User: The target is a CBS domain-containing protein from Gammaproteobacteria: MHVADIMTTRLATIAMDDRLETIKEIFDQAPFRHLLVVEEGELVGVLTDTDLFQALSPYLGSQTEQLRDVQTLHKRAHQVMTRHPITVSPRMSLQAAASLMLDKGVSCLPVLDNGELVGIVTWKDLLRACINQGCFQG
The starting nanobody, numbered sequentially along its chain, is: EVQLVESGGGLVQTGDSLRLSCAASGSSSEFDSMAWFRQAPGKQRELVARVFFFGTTSYADFAKVRFTISRDTAKQTVYLQMSSLRPEDTAVYYCAVFIGADQYWGQGTQVTVSS

In silico complex, binder last:
């Protein structure tokens, strides 16, 4: 099996200038934990819910909230995203993709085919495929 | 060959409402997201609202209370309901649709709000 066989092809993308406030709204409602940052037809970064939480003030919505805490919502995607994300080909084997995630410490891999963004694969996708193929048996 | 046609713009007075429509044609694929942007004279183009294929919407601060984005998937059409319009809402409003990293833009529709 290859990355193309299990990758997600419906993509949630945002722009470099999107504010963290709008990104927080997306993560509050979405079932996934990553957004692909694109600019002028090109993948330029990946932004996860962890990136968001690390960039926002922990005092948002608390009794000690100050103006500087609220202003963390005004940061832009390009200020917090992972630049130059590690990407894979749709032809890469699932074993190689899983090894790459472990070796590089990343939870998702955008998929490029001849420079075109065509999908994304996550560690959960790989785990699900492994379970479906019986990798824990015997 | 995705083509976008915006409509519903015009001249209105402060406090009025307008509904913008954007009809998409020429695509065999469903869109990942659809959005409205605006550009006032001398300013940068800015996001107004967007709706993703999974139904989630996202709004710029100035739009959260007064504007509502919606879509009709069967007609490949996205709408922007604008209420309580103000002179600062005067801009060219652009429809955009997205498939992966590819973007398709309409020609824009002018909205002018007089005092």
């Amino acid at each position: 099996m290859h990355v193309a066989d299990i990758m997600t092809t419906r993509l949630a993308t945002i722009a470099m200038d999107d504010r963290l406030e709008t990104i927080k709204e997306i993560f509050d409602q979405a079932p996934f934990r990553h957004l692909l940052v694109v600019e002028e037809g090109e993948l330029v970064g990946v932004l996860t819910d962890t990136d968001l939480f690390q960039a926002l003030s922990p005092y948002l919505g608390s009794q000690t909230e100050q103006l500087r805490d609220v202003q963390t919502l005004h940061k832009r995607a390009h200020q917090v995203m992972t630049r130059h994300p590690i990407t894979v080909s749709p032809r890469m084997s699932l074993q190689a993709a899983a090894s790459l995630m472990l070796d590089k410490g990343v939870s998702c891999l955008p998929v490029l085919d001849n420079g075109e963004l065509v999908g994304i694969v996550t560690w959960k996708d790989l785990l699900r495929a492994c379970i479906n193929q019986g990798c824990f048996q015997g | 060959e995705v083509q976008l046609v915006e409509s519903g713009g015009g001249l209105v007075q402060t406090g009025d409402s307008l509904r913008l429509s954007c009809a998409a044609s020429g695509s065999s694929s469903e869109f990942d997201s659809m959005a409205w942007f605006r550009q006032a004279p001398g300013k940068q183009r800015e996001l107004v609202a967007r709706v993703f294929f999974f139904g989630t919407t996202s709004y710029a601060d100035f739009a959260k209370v007064r504007f509502t984005i919606s879509r009709d998937t069967a007609k490949q059409t996205v709408y922007l309901q604008m209420s309580s319009l103000r002179p600062e809402d005067t801009a060219v409003y652009y429809c955009a649709v997205f498939i992966g990293a590819d973007q398709y833009w309409g020609q824009g529709t002018q909205v002018t709000v007089s005092s």

Advisor: All structures and changes in binding described here come from computation, not measurement.

User: What does F53L/F54V do?

Advisor: The modelled interaction gets much weaker. In the starting binder's CDR2, Phe53 lies against the target's Arg10 and Leu11, and Phe54 against its Ala12, Ala30 and Phe32. The mutant cannot be placed reliably, so smaller aliphatic groups may not cover the surface that these rings do.

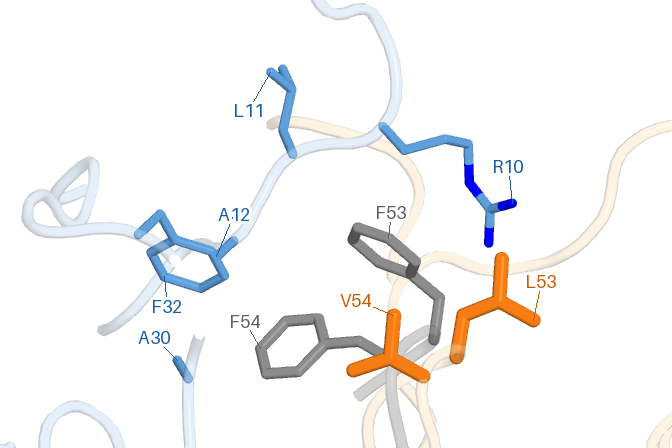
F53L/F54V laid onto the earlier pose near Arg10, Leu11, Ala12, Ala30 and Phe32, with old side chains gray, new ones orange and target residues blue. The close-ups each come from a single predicted structure, whose polar contacts are dashed; the description keeps to bonds found in a majority of the models.

User: And F52L/F53L?

Advisor: It ranks far worse than the start, which remains the running best. The binder's Phe52, also in CDR2, normally rests on the target's Ala12 and Ile26. With leucine at both positions no convincing pose emerges, suggesting that hydrophobicity alone is not enough.

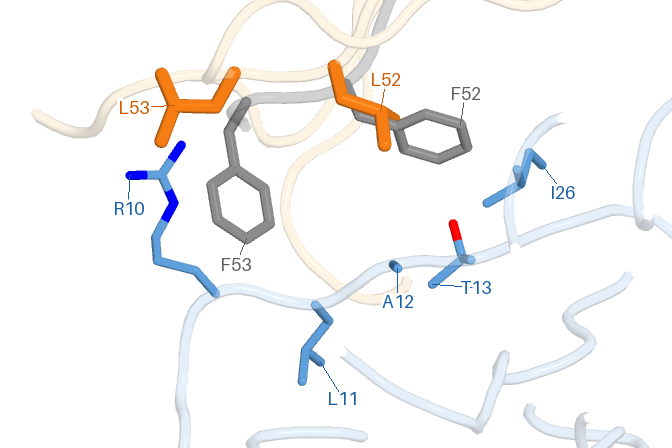
F52L/F53L laid onto the earlier pose, near the target's Arg10, Leu11, Ala12 and Ile26.

User: How does F53I/Y59K fare?

Advisor: Far worse in rank, with no dependable pose. Besides removing the ring at 53, it replaces the binder's Tyr59, whose backbone hydrogen-bonds to the target's Glu25. Lysine could make that backbone bond too, so I suspect the lost ring, though neither replacement is isolated.

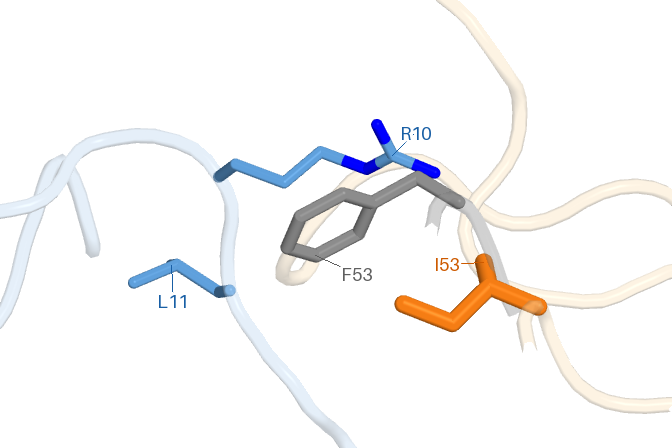
F53I beside the target's Arg10 and Leu11.

User: What about R50N/F53W?

Advisor: The modelled interaction weakens sharply, and the pose is uncertain. The binder's Arg50, in CDR2, forms a salt bridge with the target's Asp18 and a hydrogen bond with its Thr22. Asparagine is shorter and uncharged, while tryptophan enlarges the ring at 53; either could be responsible.

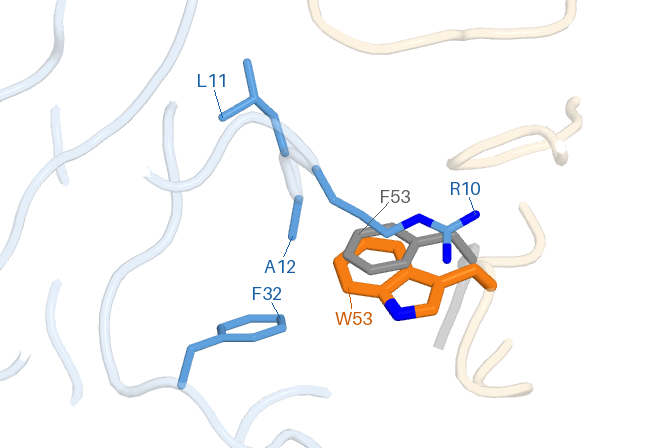
F53W beside the target's Arg10, Leu11, Ala12 and Phe32.

User: What happens with R50Y/Y59N?

Advisor: This mutant ranks far below the running best and has no trustworthy pose. Tyrosine cannot reproduce the salt bridge to the target's Asp18, but its bulk, or the lost ring at binder position 59, could matter as much.

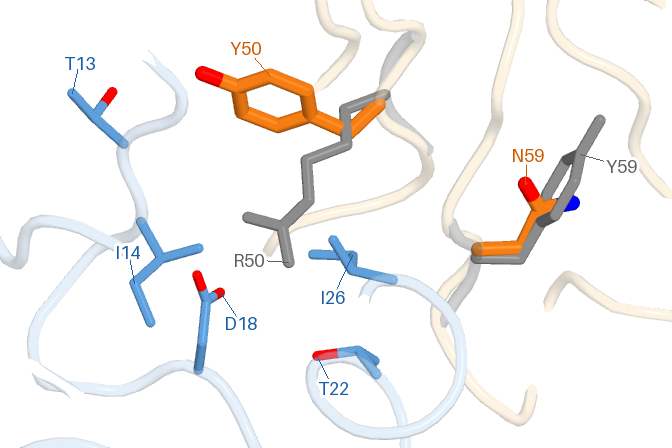
R50Y/Y59N laid onto the earlier pose, near the target's Ile14, Asp18, Thr22 and Ile26.

User: And S29R?

Advisor: The rank is about the same, so the start stays. The binder's Ser29, in CDR1, has no steady partner, and arginine only grazes the target's Thr9, as suits a peripheral position. Arg50 gains a hydrogen bond to the target's Thr13 backbone, without evident benefit.

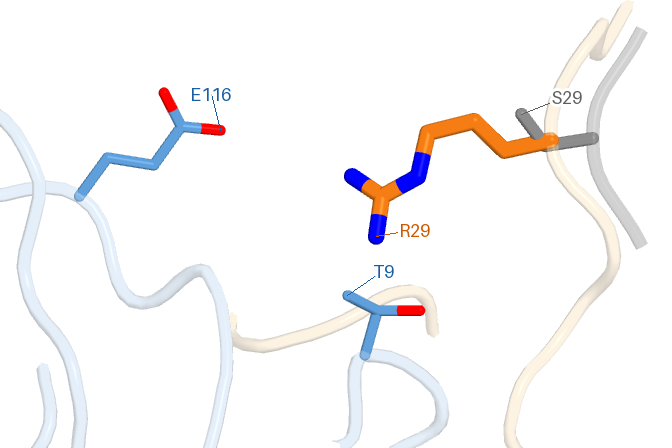
S29R near the target's Thr9 and Glu116.

User: What does F31Q/A101N do?

Advisor: It leaves the modelled interaction essentially unchanged and is not kept. Binder residue 31, in CDR1, bonds to the target's Arg10 through its backbone, which glutamine preserves. In CDR3, Asn101 keeps alanine's contacts with the target's Val38, Gly41 and Leu117 and adds hydrogen bonds to the backbone of Gly41, Gly115 and Leu117. Such bonds may only repay the cost of shedding water.

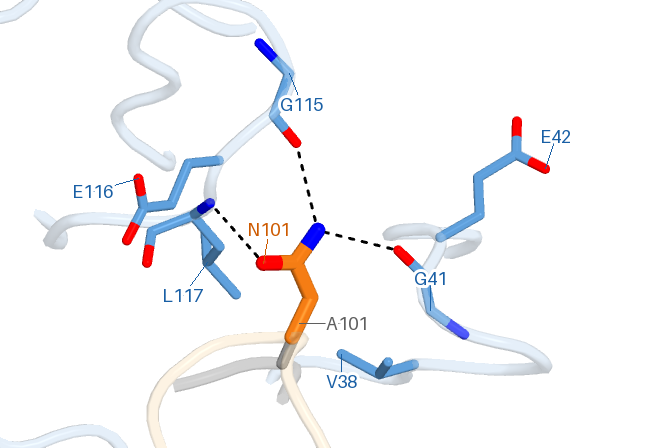
A101N among the target's Val38, Gly41, Gly115 and Leu117.

User: How about D32V/R50Y?

Advisor: The ranking is far worse, and no reliable pose is found. The binder's Asp32, in CDR1, touches the target's Leu11 and forms a salt bridge with its Arg10. Both that pairing and the one between Arg50 and the target's Asp18 become impossible, although the new side chains may also simply fit badly.

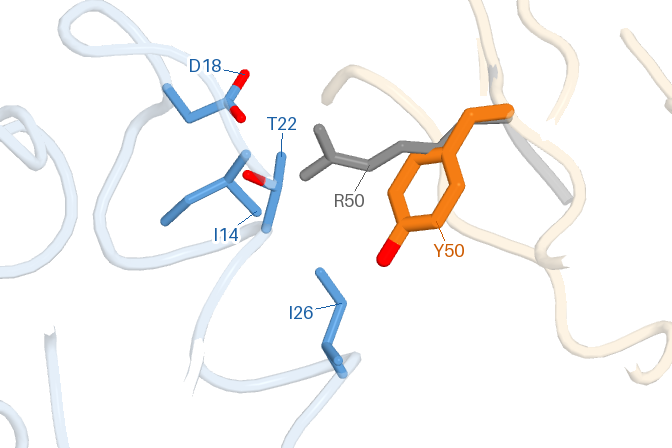
R50Y laid onto the earlier pose, near the target's Ile14, Asp18, Thr22 and Ile26.

User: What comes of F53W/T56V?

Advisor: The modelled interaction gets stronger, and this becomes the running best. Trp53 still meets the target's Arg10 and Leu11 and now reaches Ala12 and Phe32, while the binder's Phe54 leaves Ala12. In CDR2, Val56 swaps threonine's hydroxyl for a methyl, adding the target's Ile26 to its contact with Gln29. Broader nonpolar coverage is a likely reason, with the credit shared. It also suggests that tryptophan alone does not explain R50N/F53W.

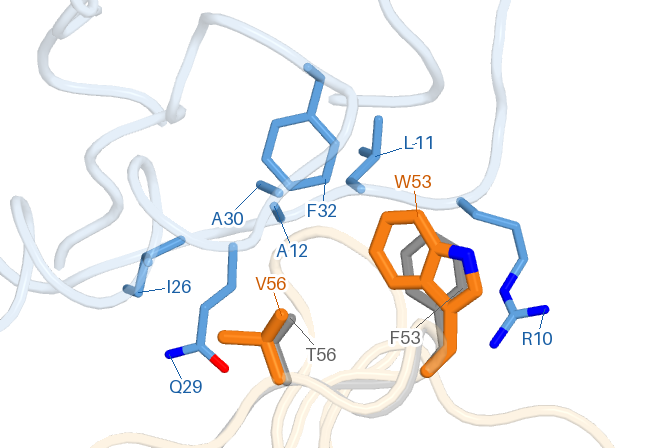
F53W/T56V against the target's Arg10, Leu11, Ala12, Ile26, Gln29 and Phe32.

User: And F52L/G100N on that design?

Advisor: It ranks far worse. Leu52 still touches the target's Ala12 and Ile26, and in CDR3 Asn100 settles against Leu11, where glycine only brushed Leu11 and Thr13. These contacts do not explain the drop.

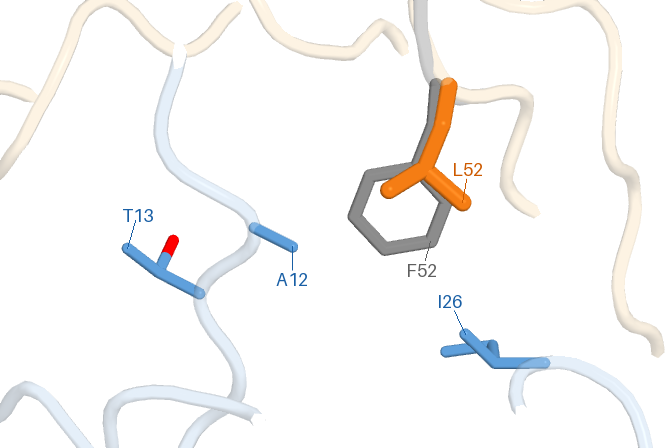
F52L near the target's Ala12, Thr13 and Ile26.

User: What about R50G/S58F?

Advisor: Its rank is about level with the running best, so it is not adopted. Gly50 gives up the salt bridge to the target's Asp18, while Phe58, in CDR2, extends serine's contact with Thr22 to Ile26. The backbones of binder residues 57 and 59 bond to the target's Gln29 and Glu25, and Trp53 loses Phe32. Gains may offset losses, so Arg50 is not indispensable in every setting.

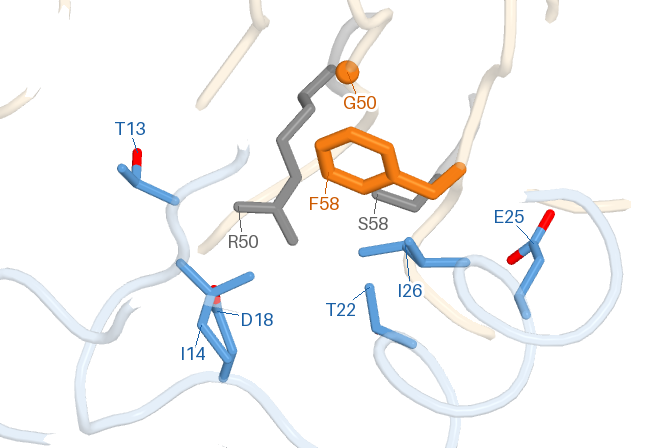
R50G/S58F near the target's Asp18, Thr22, Glu25 and Ile26.

User: What does D32S do?

Advisor: The modelled interaction becomes much stronger, making this the running best. Asp32 had a salt bridge with the target's Arg10 and a hydrogen bond to the Leu11 backbone. Serine drops the bridge, keeps the Leu11 bond and adds bonds to both the backbone and side chain of Thr13. A small, neutral hydroxyl probably suits this stretch of backbone better than a carboxylate, which is costly to bury. The binder's Phe52 also gains the target's Ile14 and Val56 gains Glu25, while Phe54 loses Ala30.

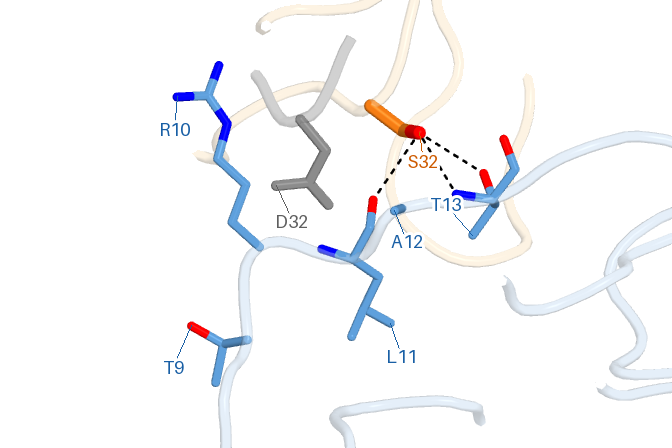
D32S beside the target's Arg10, Leu11, Ala12 and Thr13.

User: How does S58D/G100S fare?

Advisor: It ranks better and takes over as the running best. Asp58 adds a hydrogen bond to its contact with the target's Thr22, despite sitting near the like-charged Asp18. Ser100 retains glycine's backbone bond to the target's Thr13 and gains a bond to the Leu117 backbone. Short polar groups seem to fit here, though their contributions cannot be separated.

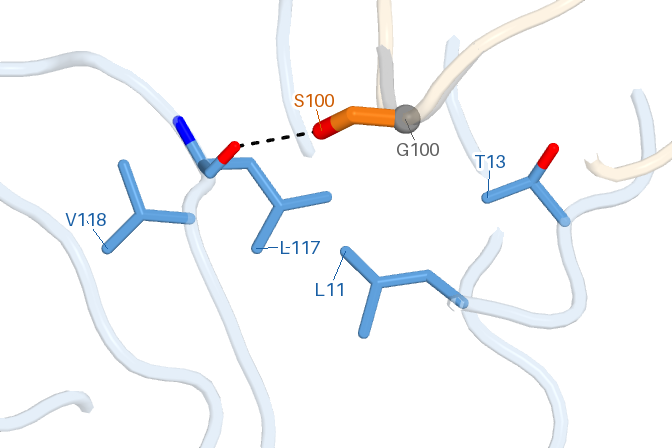
G100S near the target's Leu11, Thr13, Leu117 and Val118.

User: And F52H?

Advisor: The modelled interaction is much weaker. The binder's Phe52 lies against the target's Ile14 and Ile26, whereas histidine reaches only Ile26. Ser32 also loses its bonds to the target's Thr13, and new contacts from Trp53 and Phe54 do not compensate. A smaller, more polar ring apparently suits these isoleucines poorly.

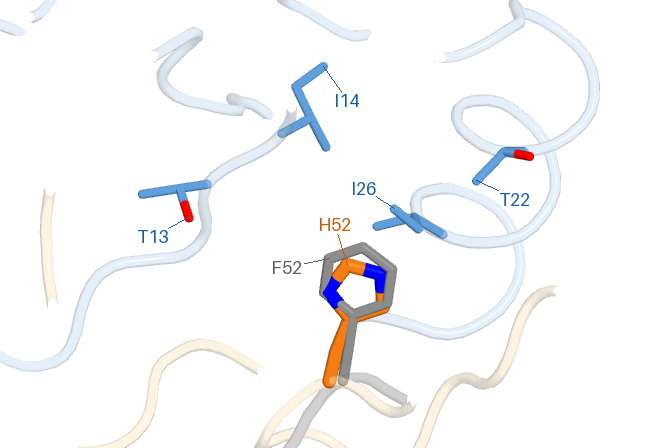
F52H near the target's Thr13, Ile14, Thr22 and Ile26.

User: What happens with F52L/D58E?

Advisor: The mutant falls far below the running best in rank. Leu52 only skims the target's Ile14, Thr22 and Ile26, while Glu58 keeps the Thr22 hydrogen bond but fits less closely. The pose shifts, and the binder's Ser32 loses its bonds to the target backbone. Phe52 may help hold the neighbouring loop in register, though the longer acid could contribute to the loss.

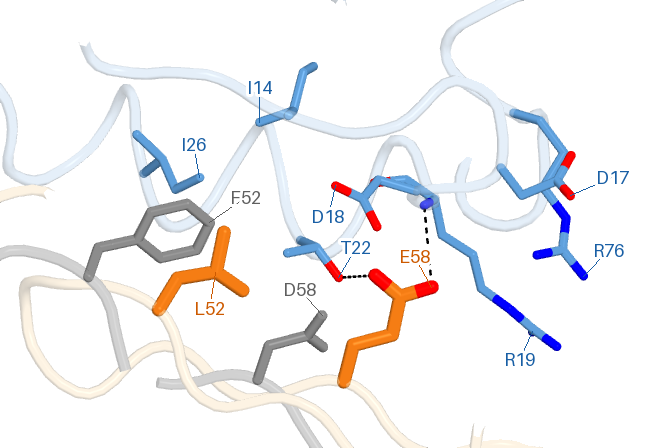
F52L/D58E near the target's Ile14, Asp18, Thr22 and Ile26.

User: What about R50T/F52I?

Advisor: It ranks far worse, with no credible placement on the target. Threonine cannot form a salt bridge with the target's Asp18, and isoleucine lacks the flat face that Phe52 offers Ile14 and Ile26. The result fits the other replacements at 52 without isolating it.

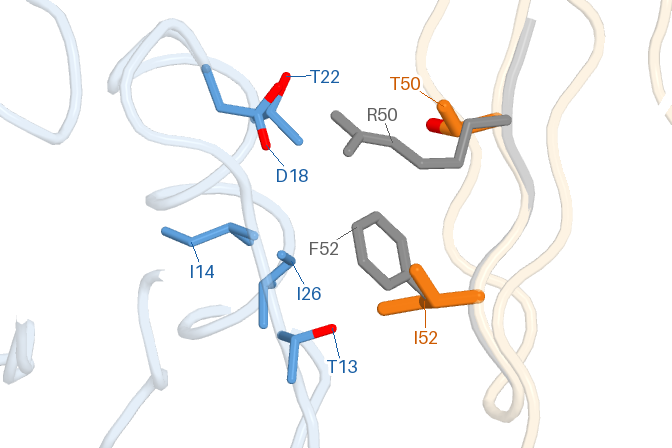
R50T/F52I laid onto the earlier pose, near the target's Ile14, Asp18, Thr22 and Ile26.

User: How does S29R/F54N do?

Advisor: The modelled interaction weakens greatly. The binder's Phe54 rests on the target's Ile26 and Phe32, but asparagine only brushes Ile26, Gln29 and Ala30. The pose moves, pulling Trp53 off the target's Arg10 and Leu11. Arg29 finds no steady partner and was neutral alone earlier, so the lost ring is the likelier cause.

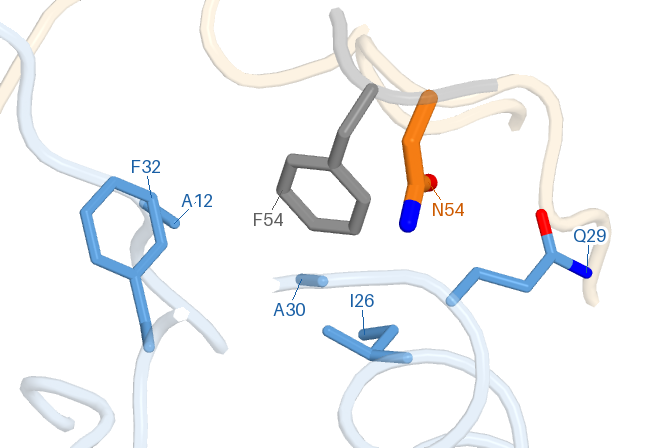
F54N near the target's Ile26, Gln29, Ala30 and Phe32.

User: And S29Y/F52R?

Advisor: It ranks far worse. Tyr29, like serine, makes no lasting contact. Arg52 abandons the target's Ile14 and Ile26 for a salt bridge with Asp18, and in the shifted pose the binder's Phe31 and Ser32 lose hydrogen bonds to the target. The new charge pair seems a poor trade for a buried ring.

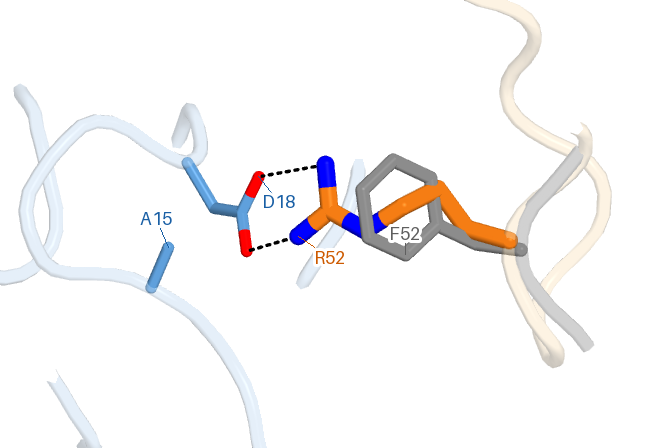
F52R near the target's Ala15 and Asp18, with the old binder laid onto the new pose.

User: Which design is best overall?

Advisor: The one carrying D32S/F53W/T56V/S58D/G100S, which ranks far better than the start and has a confidently predicted interface: EVQLVESGGGLVQTGDSLRLSCAASGSSSEFSSMAWFRQAPGKQRELVARVFWFGVTDYADFAKVRFTISRDTAKQTVYLQMSSLRPEDTAVYYCAVFISADQYWGQGTQVTVSS

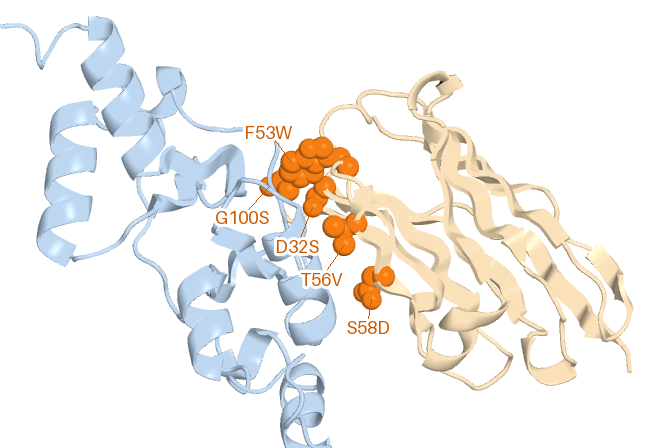
The final complex, with the target pale blue, the binder pale orange and side chains that differ from the start as orange spheres.

User: What does this target want from a binder?

Advisor: The predictions favor an aromatic core in CDR2: Phe52 on the target's Ile14 and Ile26, Trp53 across its Arg10, Leu11, Ala12 and Phe32, and Phe54 on its Ile26 and Phe32. Val56 extends this nonpolar patch along the target's helix.

Around that core they favor short hydrogen-bonding side chains, most clearly Ser32 against the target's Leu11 and Thr13. Asp58 at the target's Thr22 and Ser100 at its Leu117 backbone are supported as a pair. Arg50, paired with the target's Asp18, is worth keeping, since only the mutant that also gains Phe58 holds its rank without it. Binder positions 29, 31 and 101 look more tolerant.

Avoid aliphatic or polar substitutes for the rings at 52 to 54, as every mutant carrying one ranks far worse. Nor should a salt bridge be valued for its own sake: the binder's predicted interaction gets much stronger when Asp32 gives one up to become serine.